Biochemist: What surface does this antibody Fv cover on its target, the Streptomyces e9imm peptide?

Target: MMTRGTAVAMVQKIMDGGCADDAEADGLLEALDRGLACPSGYICDLIFWPEGREPTAAEVVEQALTYKHLALRGSGRPVSG

Starting heavy and light variable domains: VH: EVQLVESGGGLVQPGGSLRLSCAASGFTISEAFMHWVRQAPGKGLEWVGLIAPKARRKIYDPKFQDRATISADNSKNTAYLQMNSLRAEDTAVYYCARLENGHLQYWGQGTLVTVSS VL: DIQMTQSPSSLSASVGDRVTITCRASRDIGNRLNWYQQKPGKAPKVLIYYADRLAEGVPSRFSGSGSGTDYTLTISSLQPEDFATYYCLQGSHGTGTFGQGTKVEIK

Predicted starting complex, target first:
Amino acid sequence: MMTRGTAVAMVQKIMDGGCADDAEADGLLEALDRGLACPSGYICDLIFWPEGREPTAAEVVEQALTYKHLALRGSGRPVSG
Amino acid sequence: EVQLVESGGGLVQPGGSLRLSCAASGFTISEAFMHWVRQAPGKGLEWVGLIAPKARRKIYDPKFQDRATISADNSKNTAYLQMNSLRAEDTAVYYCARLENGHLQYWGQGTLVTVSS
Amino acid sequence: DIQMTQSPSSLSASVGDRVTITCRASRDIGNRLNWYQQKPGKAPKVLIYYADRLAEGVPSRFSGSGSGTDYTLTISSLQPEDFATYYCLQGSHGTGTFGQGTKVEIK
Repeated sequence: MMTRGTAVAMVQKIMDGGCADDAEADGLLEALDRGLACPSGYICDLIFWPEGREPTAAEVVEQALTYKHLALRGSGRPVSG
Repeated sequence: EVQLVESGGGLVQPGGSLRLSCAASGFTISEAFMHWVRQAPGKGLEWVGLIAPKARRKIYDPKFQDRATISADNSKNTAYLQMNSLRAEDTAVYYCARLENGHLQYWGQGTLVTVSS
Repeated sequence: DIQMTQSPSSLSASVGDRVTITCRASRDIGNRLNWYQQKPGKAPKVLIYYADRLAEGVPSRFSGSGSGTDYTLTISSLQPEDFATYYCLQGSHGTGTFGQGTKVEIK
């Protein structure tokens, strides 16, 4: 179960080049896709193929949560535990 | 007024290396996503890789991962593609391009690399 | 690992014809698909981005459509200057992938 704060920190690490190598970065990207219920490769695209200007880490996570929110049929209600 | 100019092409022996330059003007290269794309004579476009702003991350097509390096020199406002262990199938026109709004908006004219003995 | 299948590989058409070119991705790419035109001896030029958005300065006879895995470039009334090769590019799933290209020849 991934929190928003954890997701933002992971995205920020990738964007800052803070990973030790490509394997670590790819692992974080895969974990983000799974943890935010996005298709494989989705988070990587938001970071490296941005549709506007370069996003912040928070904006990347917000876009990912919008995808998840739409997949939950657009109720606007957050998923509760 | 954005311009990209590739250079460094020419004849290279099999097994050799190349280092191509992409000189940028009209923008600061360290703030851009820069891509390399190649095209063998009579063939389609082939994506090689990208370098993210401030060289924070580099991503390559797996077929080039072990022998290609994309880099940038901010003092010269120039991106580079280094390729090693060249073979005849590496003969191509090599382009650099700048990503803008999710697409490759600006392209250089390309530089031809010929790998032949 | 994304495969892009572009069809047809070539076609011949007359001025005024409606031309369609398709790209199919091996999985959902979320409308992150661009179309490029390339004329002989020139660098590619973007026509359509994000599946259906017309790039600046591109004539309105060009349009894009599709979603998920299936995408189409349409030229509503072919002009002599549209003789070129067309490529789709997906920029999702880590790496970029071009389709194989479609050469459009004017009869």

Structural biologist: It covers a helix end and adjoining loop, target F48, W49 and P50, flanked by acidic residues including D22, D26, D45, E51 and E54. Numbering is sequential along each chain, and binder residues are marked heavy or light. All structures and binding changes here are computed, with no measurement confirming them.

Biochemist: In the first trial, does binding go up, down or stay flat with heavy H35N and I59S?

Structural biologist: Down, by prediction. Heavy H35 lies against target W49 and heavy I59 against F48. Smaller, polar replacements probably cover those rings poorly, but no reliable pose emerges to show it.

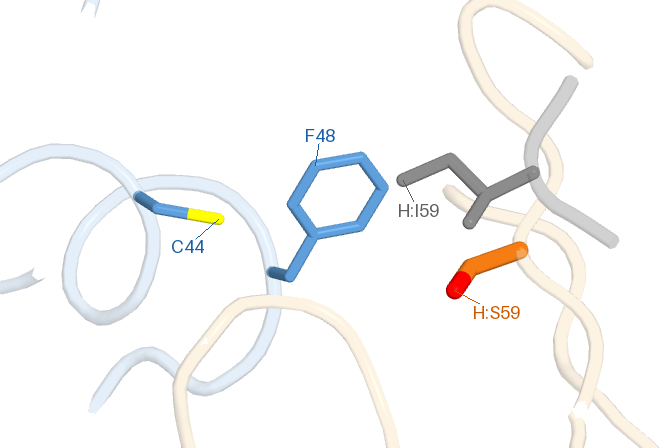
Heavy I59S near target C44 and F48, with the old side chain gray, the new orange and target residues blue. Dashes in these pictures mark polar contacts in a single prediction; some don't hold up in repeat predictions, and the text doesn't count them.

Biochemist: Does heavy F33Y, in CDR-H1, help or harm?

Structural biologist: It helps in the model and becomes the running best. The ring still meets target F48, P50 and E54, and now also touches I47 and hydrogen-bonds to its backbone. Tyrosine apparently adds a polar contact without sacrificing packing.

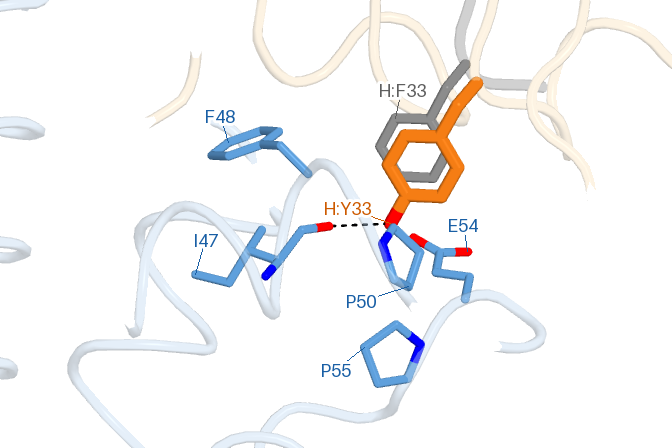
Heavy F33Y beside target I47, F48, P50 and E54.

Biochemist: Is light L89V with G94T a neutral change?

Structural biologist: No, it's predicted to be strongly detrimental. Light G94, in CDR-L3, makes backbone hydrogen bonds to target D45 and W49, whereas threonine loses both and only grazes C44. The branched side chain may disturb the loop, though light position 89, without steady contact either way, could matter too.

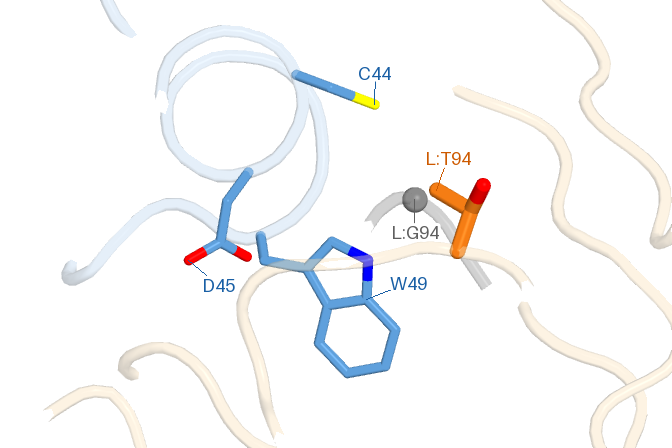
Light G94T near target C44, D45 and W49.

Biochemist: What's the effect of heavy R57K with light G91S?

Structural biologist: Positive, as computed, and both are carried forward. Lysine keeps the arginine's salt bridge to target D22 and its contact with F48. Serine rests against W49, which glycine only brushes, and light H93 gains contacts with target S40. Neither mutation can be credited alone.

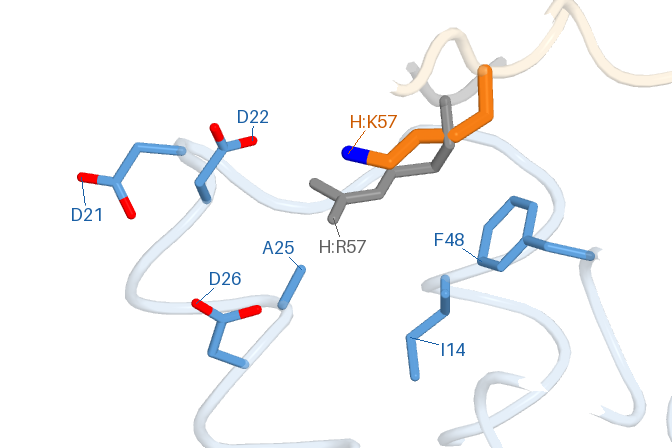
Heavy R57K near target D22, D26 and F48.

Biochemist: Does binding rise with heavy P53R and light G94Y?

Structural biologist: No, predicted binding falls sharply, and both are dropped. Arginine touches target E54 as proline does. Tyrosine reaches A25, L29, C44 and F48, but light H93 loses its hydrogen bonds to target S40, and light R53 its salt bridge to E51. The added packing may come at its neighbors' expense.

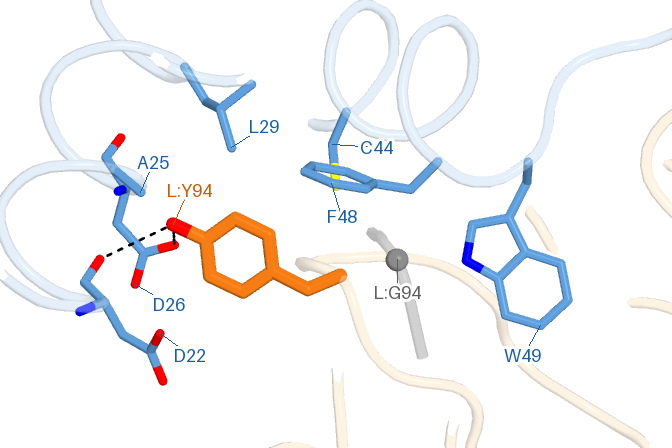
Light G94Y among target A25, L29, C44 and F48.

Biochemist: What's your best estimate for heavy L50R: does it strengthen, weaken or preserve binding?

Structural biologist: It weakens it greatly, by this estimate. This CDR-H2 leucine sits against target W49. The variant has no dependable pose, but burying a charge beside that ring is probably costly.

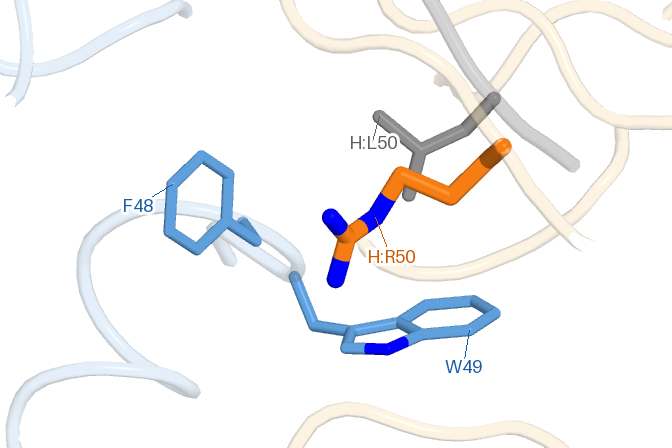
Heavy L50R near target F48 and W49.

Biochemist: Up, down or flat for heavy K57Y with light H93S?

Structural biologist: Far down, in the prediction. Tyrosine keeps the contact with target F48 but cannot form the salt bridge to D22. Serine gives up the histidine's hydrogen bonds to S40 and D45, only skimming G41 and C44. Either loss could be responsible.

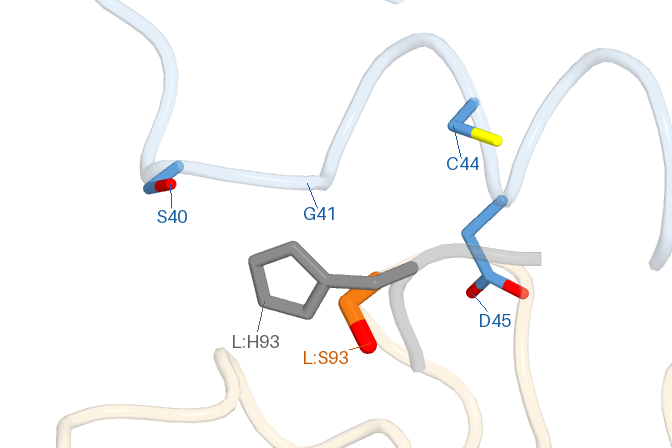
Light H93S near target S40, G41, C44 and D45.

Biochemist: Do light G30Y and G96A help or harm?

Structural biologist: They're expected to harm. The CDR-L1 tyrosine finds target P39, and alanine meets W49 more fully than glycine. However, light H93 loses part of its hold on target S40, which may outweigh those gains.

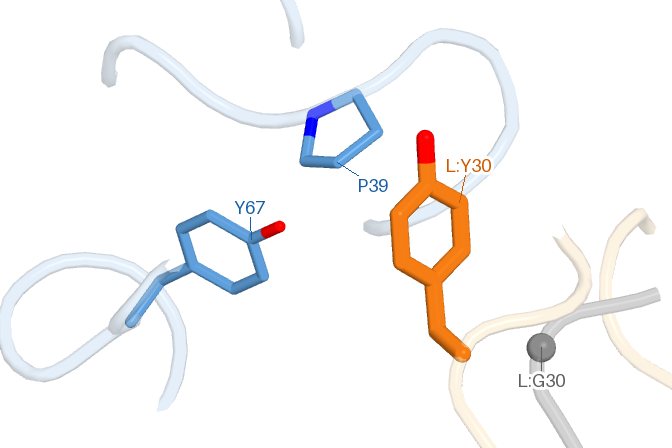
Light G30Y near target P39 and Y67.

Biochemist: Is heavy Y33N with H35M neutral?

Structural biologist: No, it's computed to be very detrimental. It removes the rings covering target I47, F48, W49 and P50. That plausibly explains the drop, but the pose is too uncertain to describe new contacts.

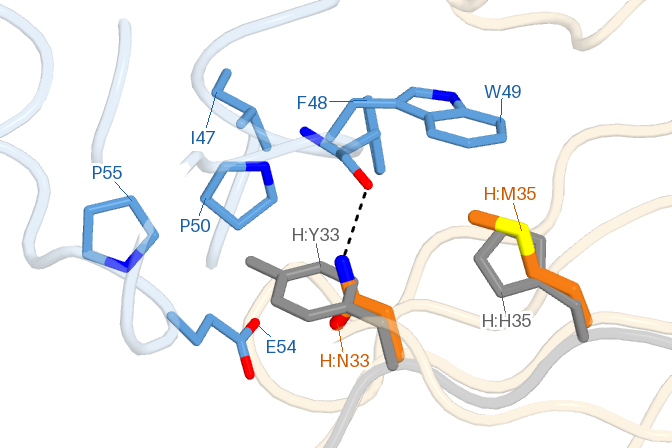
Heavy Y33N and H35M near target I47, F48, W49 and P50.

Biochemist: And the effect of heavy I29V?

Structural biologist: Negative, in the model. Neither side chain steadily touches the target, so contacts don't explain it. Perhaps isoleucine supports CDR-H1 from within.

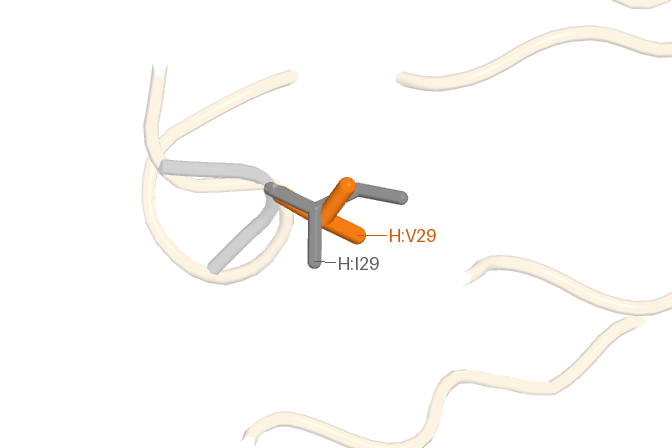
Heavy I29V, with no target residue close enough to draw.

Biochemist: Does binding rise after light S91A?

Structural biologist: No, predicted binding stays about flat, and the running best keeps serine. Both side chains rest against target W49, suggesting that the hydroxyl is dispensable.

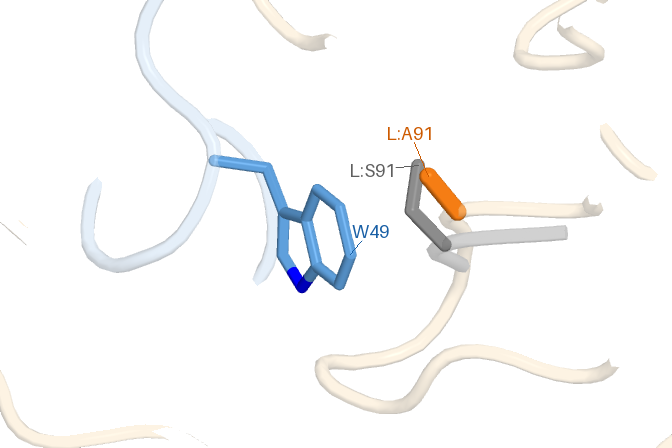
Light S91A beside target W49.

Biochemist: Would you estimate that heavy A55Y strengthens, weakens or preserves binding?

Structural biologist: It strengthens it, by this estimate, giving a new running best. Alanine in CDR-H2 makes no lasting contact, while tyrosine lies against target M15, I47 and F48 and hydrogen-bonds to E54. Heavy K57 adds a salt bridge to D26, though heavy Y33 and P53 give up some packing. The ring seems to fill a hydrophobic patch with a polar rim.

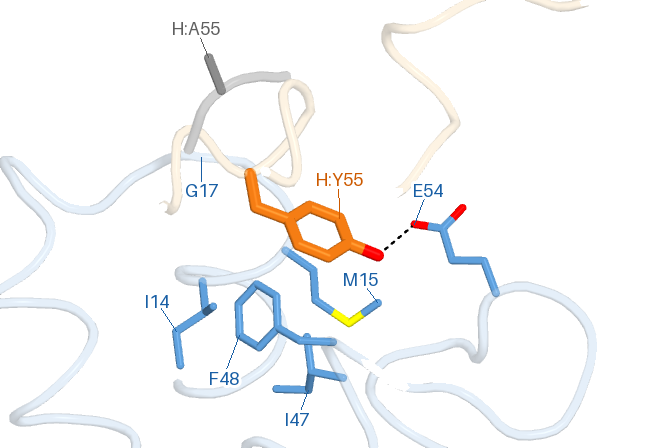
Heavy A55Y near target M15, I47, F48 and E54, with the old binder laid onto the new pose.

Biochemist: Heavy Y33W with Y55R: up, down or flat?

Structural biologist: Steeply down, as modelled. Tryptophan still covers target F48 and P50 and touches E54, but lacks the hydrogen bond to I47. Arginine touches only D16, abandoning the hydrophobic patch, and heavy K58 loses hold of target D22. An acidic surface apparently doesn't reward positive charge everywhere.

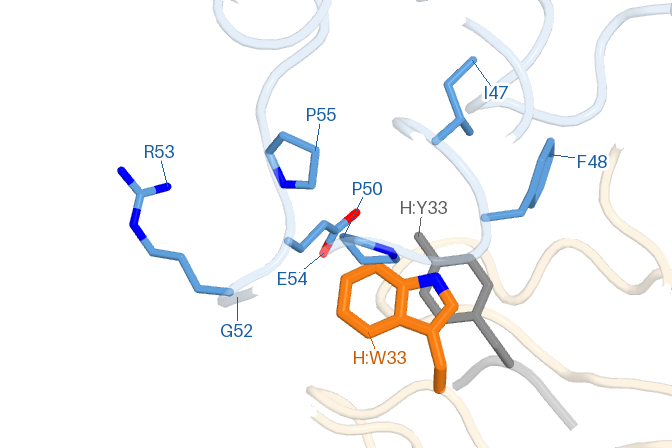
Heavy Y33W near target I47, F48, P50 and E54.

Biochemist: Does heavy L50K with light G94S help or harm?

Structural biologist: It's predicted to harm badly. Lysine still touches target W49 but brings a charge to it. Serine keeps the backbone hydrogen bond to D45 and loses the one to W49. Heavy K57 and K58 also shed contacts with target D22. Both positions feature in earlier setbacks, so I can't divide the blame.

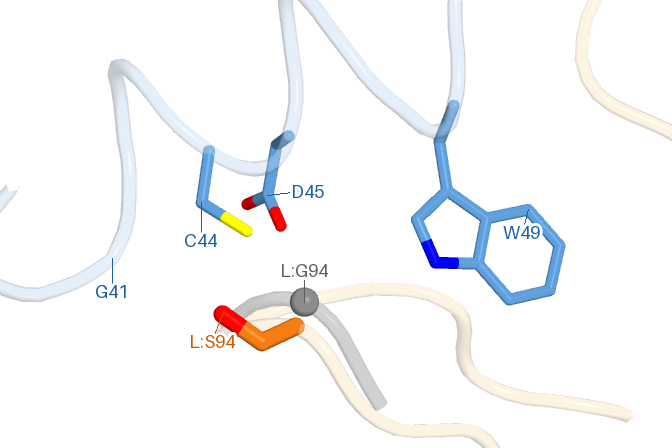
Light G94S near target C44, D45 and W49.

Biochemist: Is heavy A52V with light Y50K neutral?

Structural biologist: No, it's computed to be beneficial, and both join the running best. Valine touches target F48 as alanine does, perhaps more snugly. The CDR-L2 lysine replaces tyrosine against E51, where its charge may suit, although no salt bridge appears. Heavy R56 gains contact with target G17, while heavy Y33 loses its hydrogen bond to I47. The two contributions can't be separated.

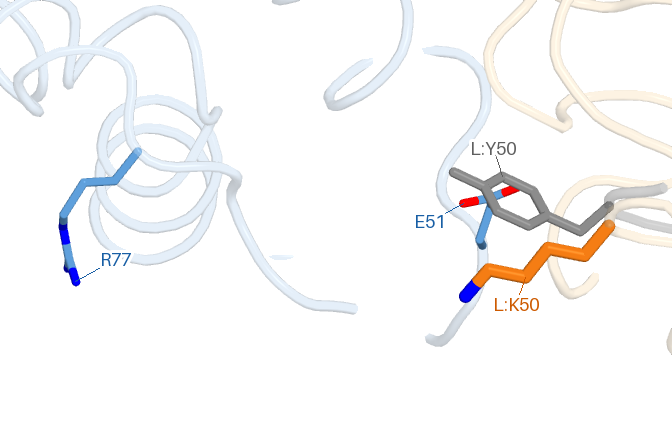
Light Y50K near target E51 and R77.

Biochemist: What does heavy V52T with light G96A do?

Structural biologist: Its predicted effect is negative, and strongly so. Threonine still meets target F48 and alanine presses on W49, but the pose shifts. Heavy K54 loses its salt bridge to target E54 and heavy Y55 leaves I47, although heavy Y33 regains contacts. A hydroxyl may sit badly against F48, or the added methyl may crowd W49.

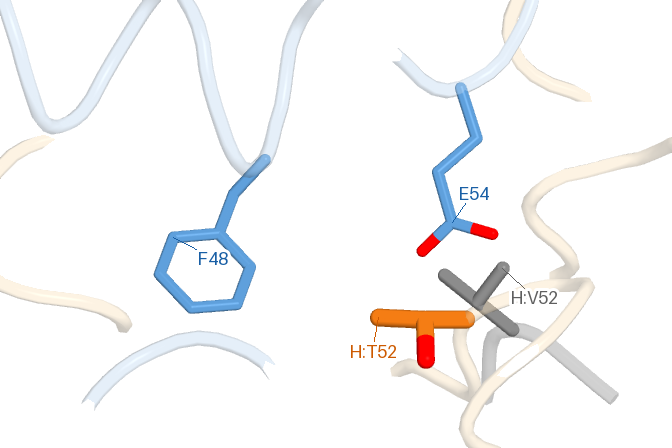
Heavy V52T near target F48 and E54, with the old binder laid onto the new pose.

Biochemist: Does binding rise with heavy L99F, in CDR-H3?

Structural biologist: No, it's expected to stay about level, so leucine remains. Both side chains cover target W49 and P50. Heavy Y33 recovers its hydrogen bond to I47 without evident benefit, so that bond may be optional by now.

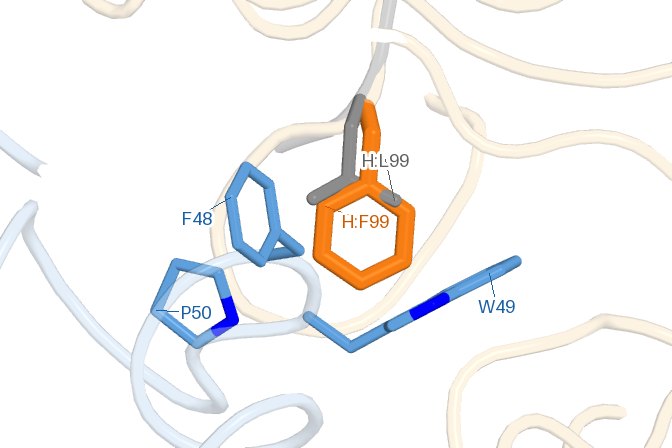
Heavy L99F near target F48, W49 and P50.

Biochemist: Which design comes out best overall?

Structural biologist: The one carrying heavy F33Y, A52V, A55Y and R57K with light Y50K and G91S. Its predicted binding is far better than the start's, and its interface is modelled with confidence.

Final design: VH: EVQLVESGGGLVQPGGSLRLSCAASGFTISEAYMHWVRQAPGKGLEWVGLIVPKYRKKIYDPKFQDRATISADNSKNTAYLQMNSLRAEDTAVYYCARLENGHLQYWGQGTLVTVSS VL: DIQMTQSPSSLSASVGDRVTITCRASRDIGNRLNWYQQKPGKAPKVLIYKADRLAEGVPSRFSGSGSGTDYTLTISSLQPEDFATYYCLQSSHGTGTFGQGTKVEIK

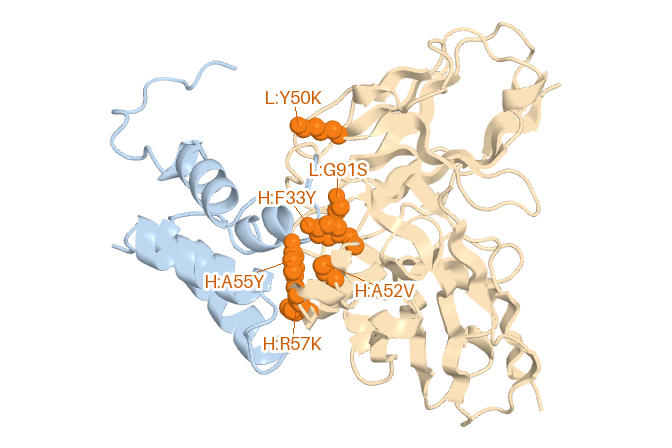
The final complex, with the target pale blue, the binder pale orange and side chains that differ from the start as orange spheres.

Biochemist: So what does this target want from a binder?

Structural biologist: The predictions favor enclosing target F48 and W49 with uncharged side chains. Heavy Y33, V52, Y55 and I59 cover F48, and the single mutations support tyrosine at both heavy 33 and 55. Heavy H35, W47, L50 and L99 surround W49, along with a small residue at light 91; leucine or phenylalanine serves at heavy 99.

They favor positive charge at the acidic rim, with heavy K57 and K58 at target D22, heavy K54 at E54 and perhaps light K50 at E51. Light H93 and G94 supply hydrogen bonds to target S40, D45 and W49.

They discourage a charge at heavy 50 and shortening heavy I29. Replacing heavy H35 or light H93, G94 or G96 also looks risky, though those changes only appear in pairs. Extra packing seems a poor trade when it disturbs the surrounding polar contacts.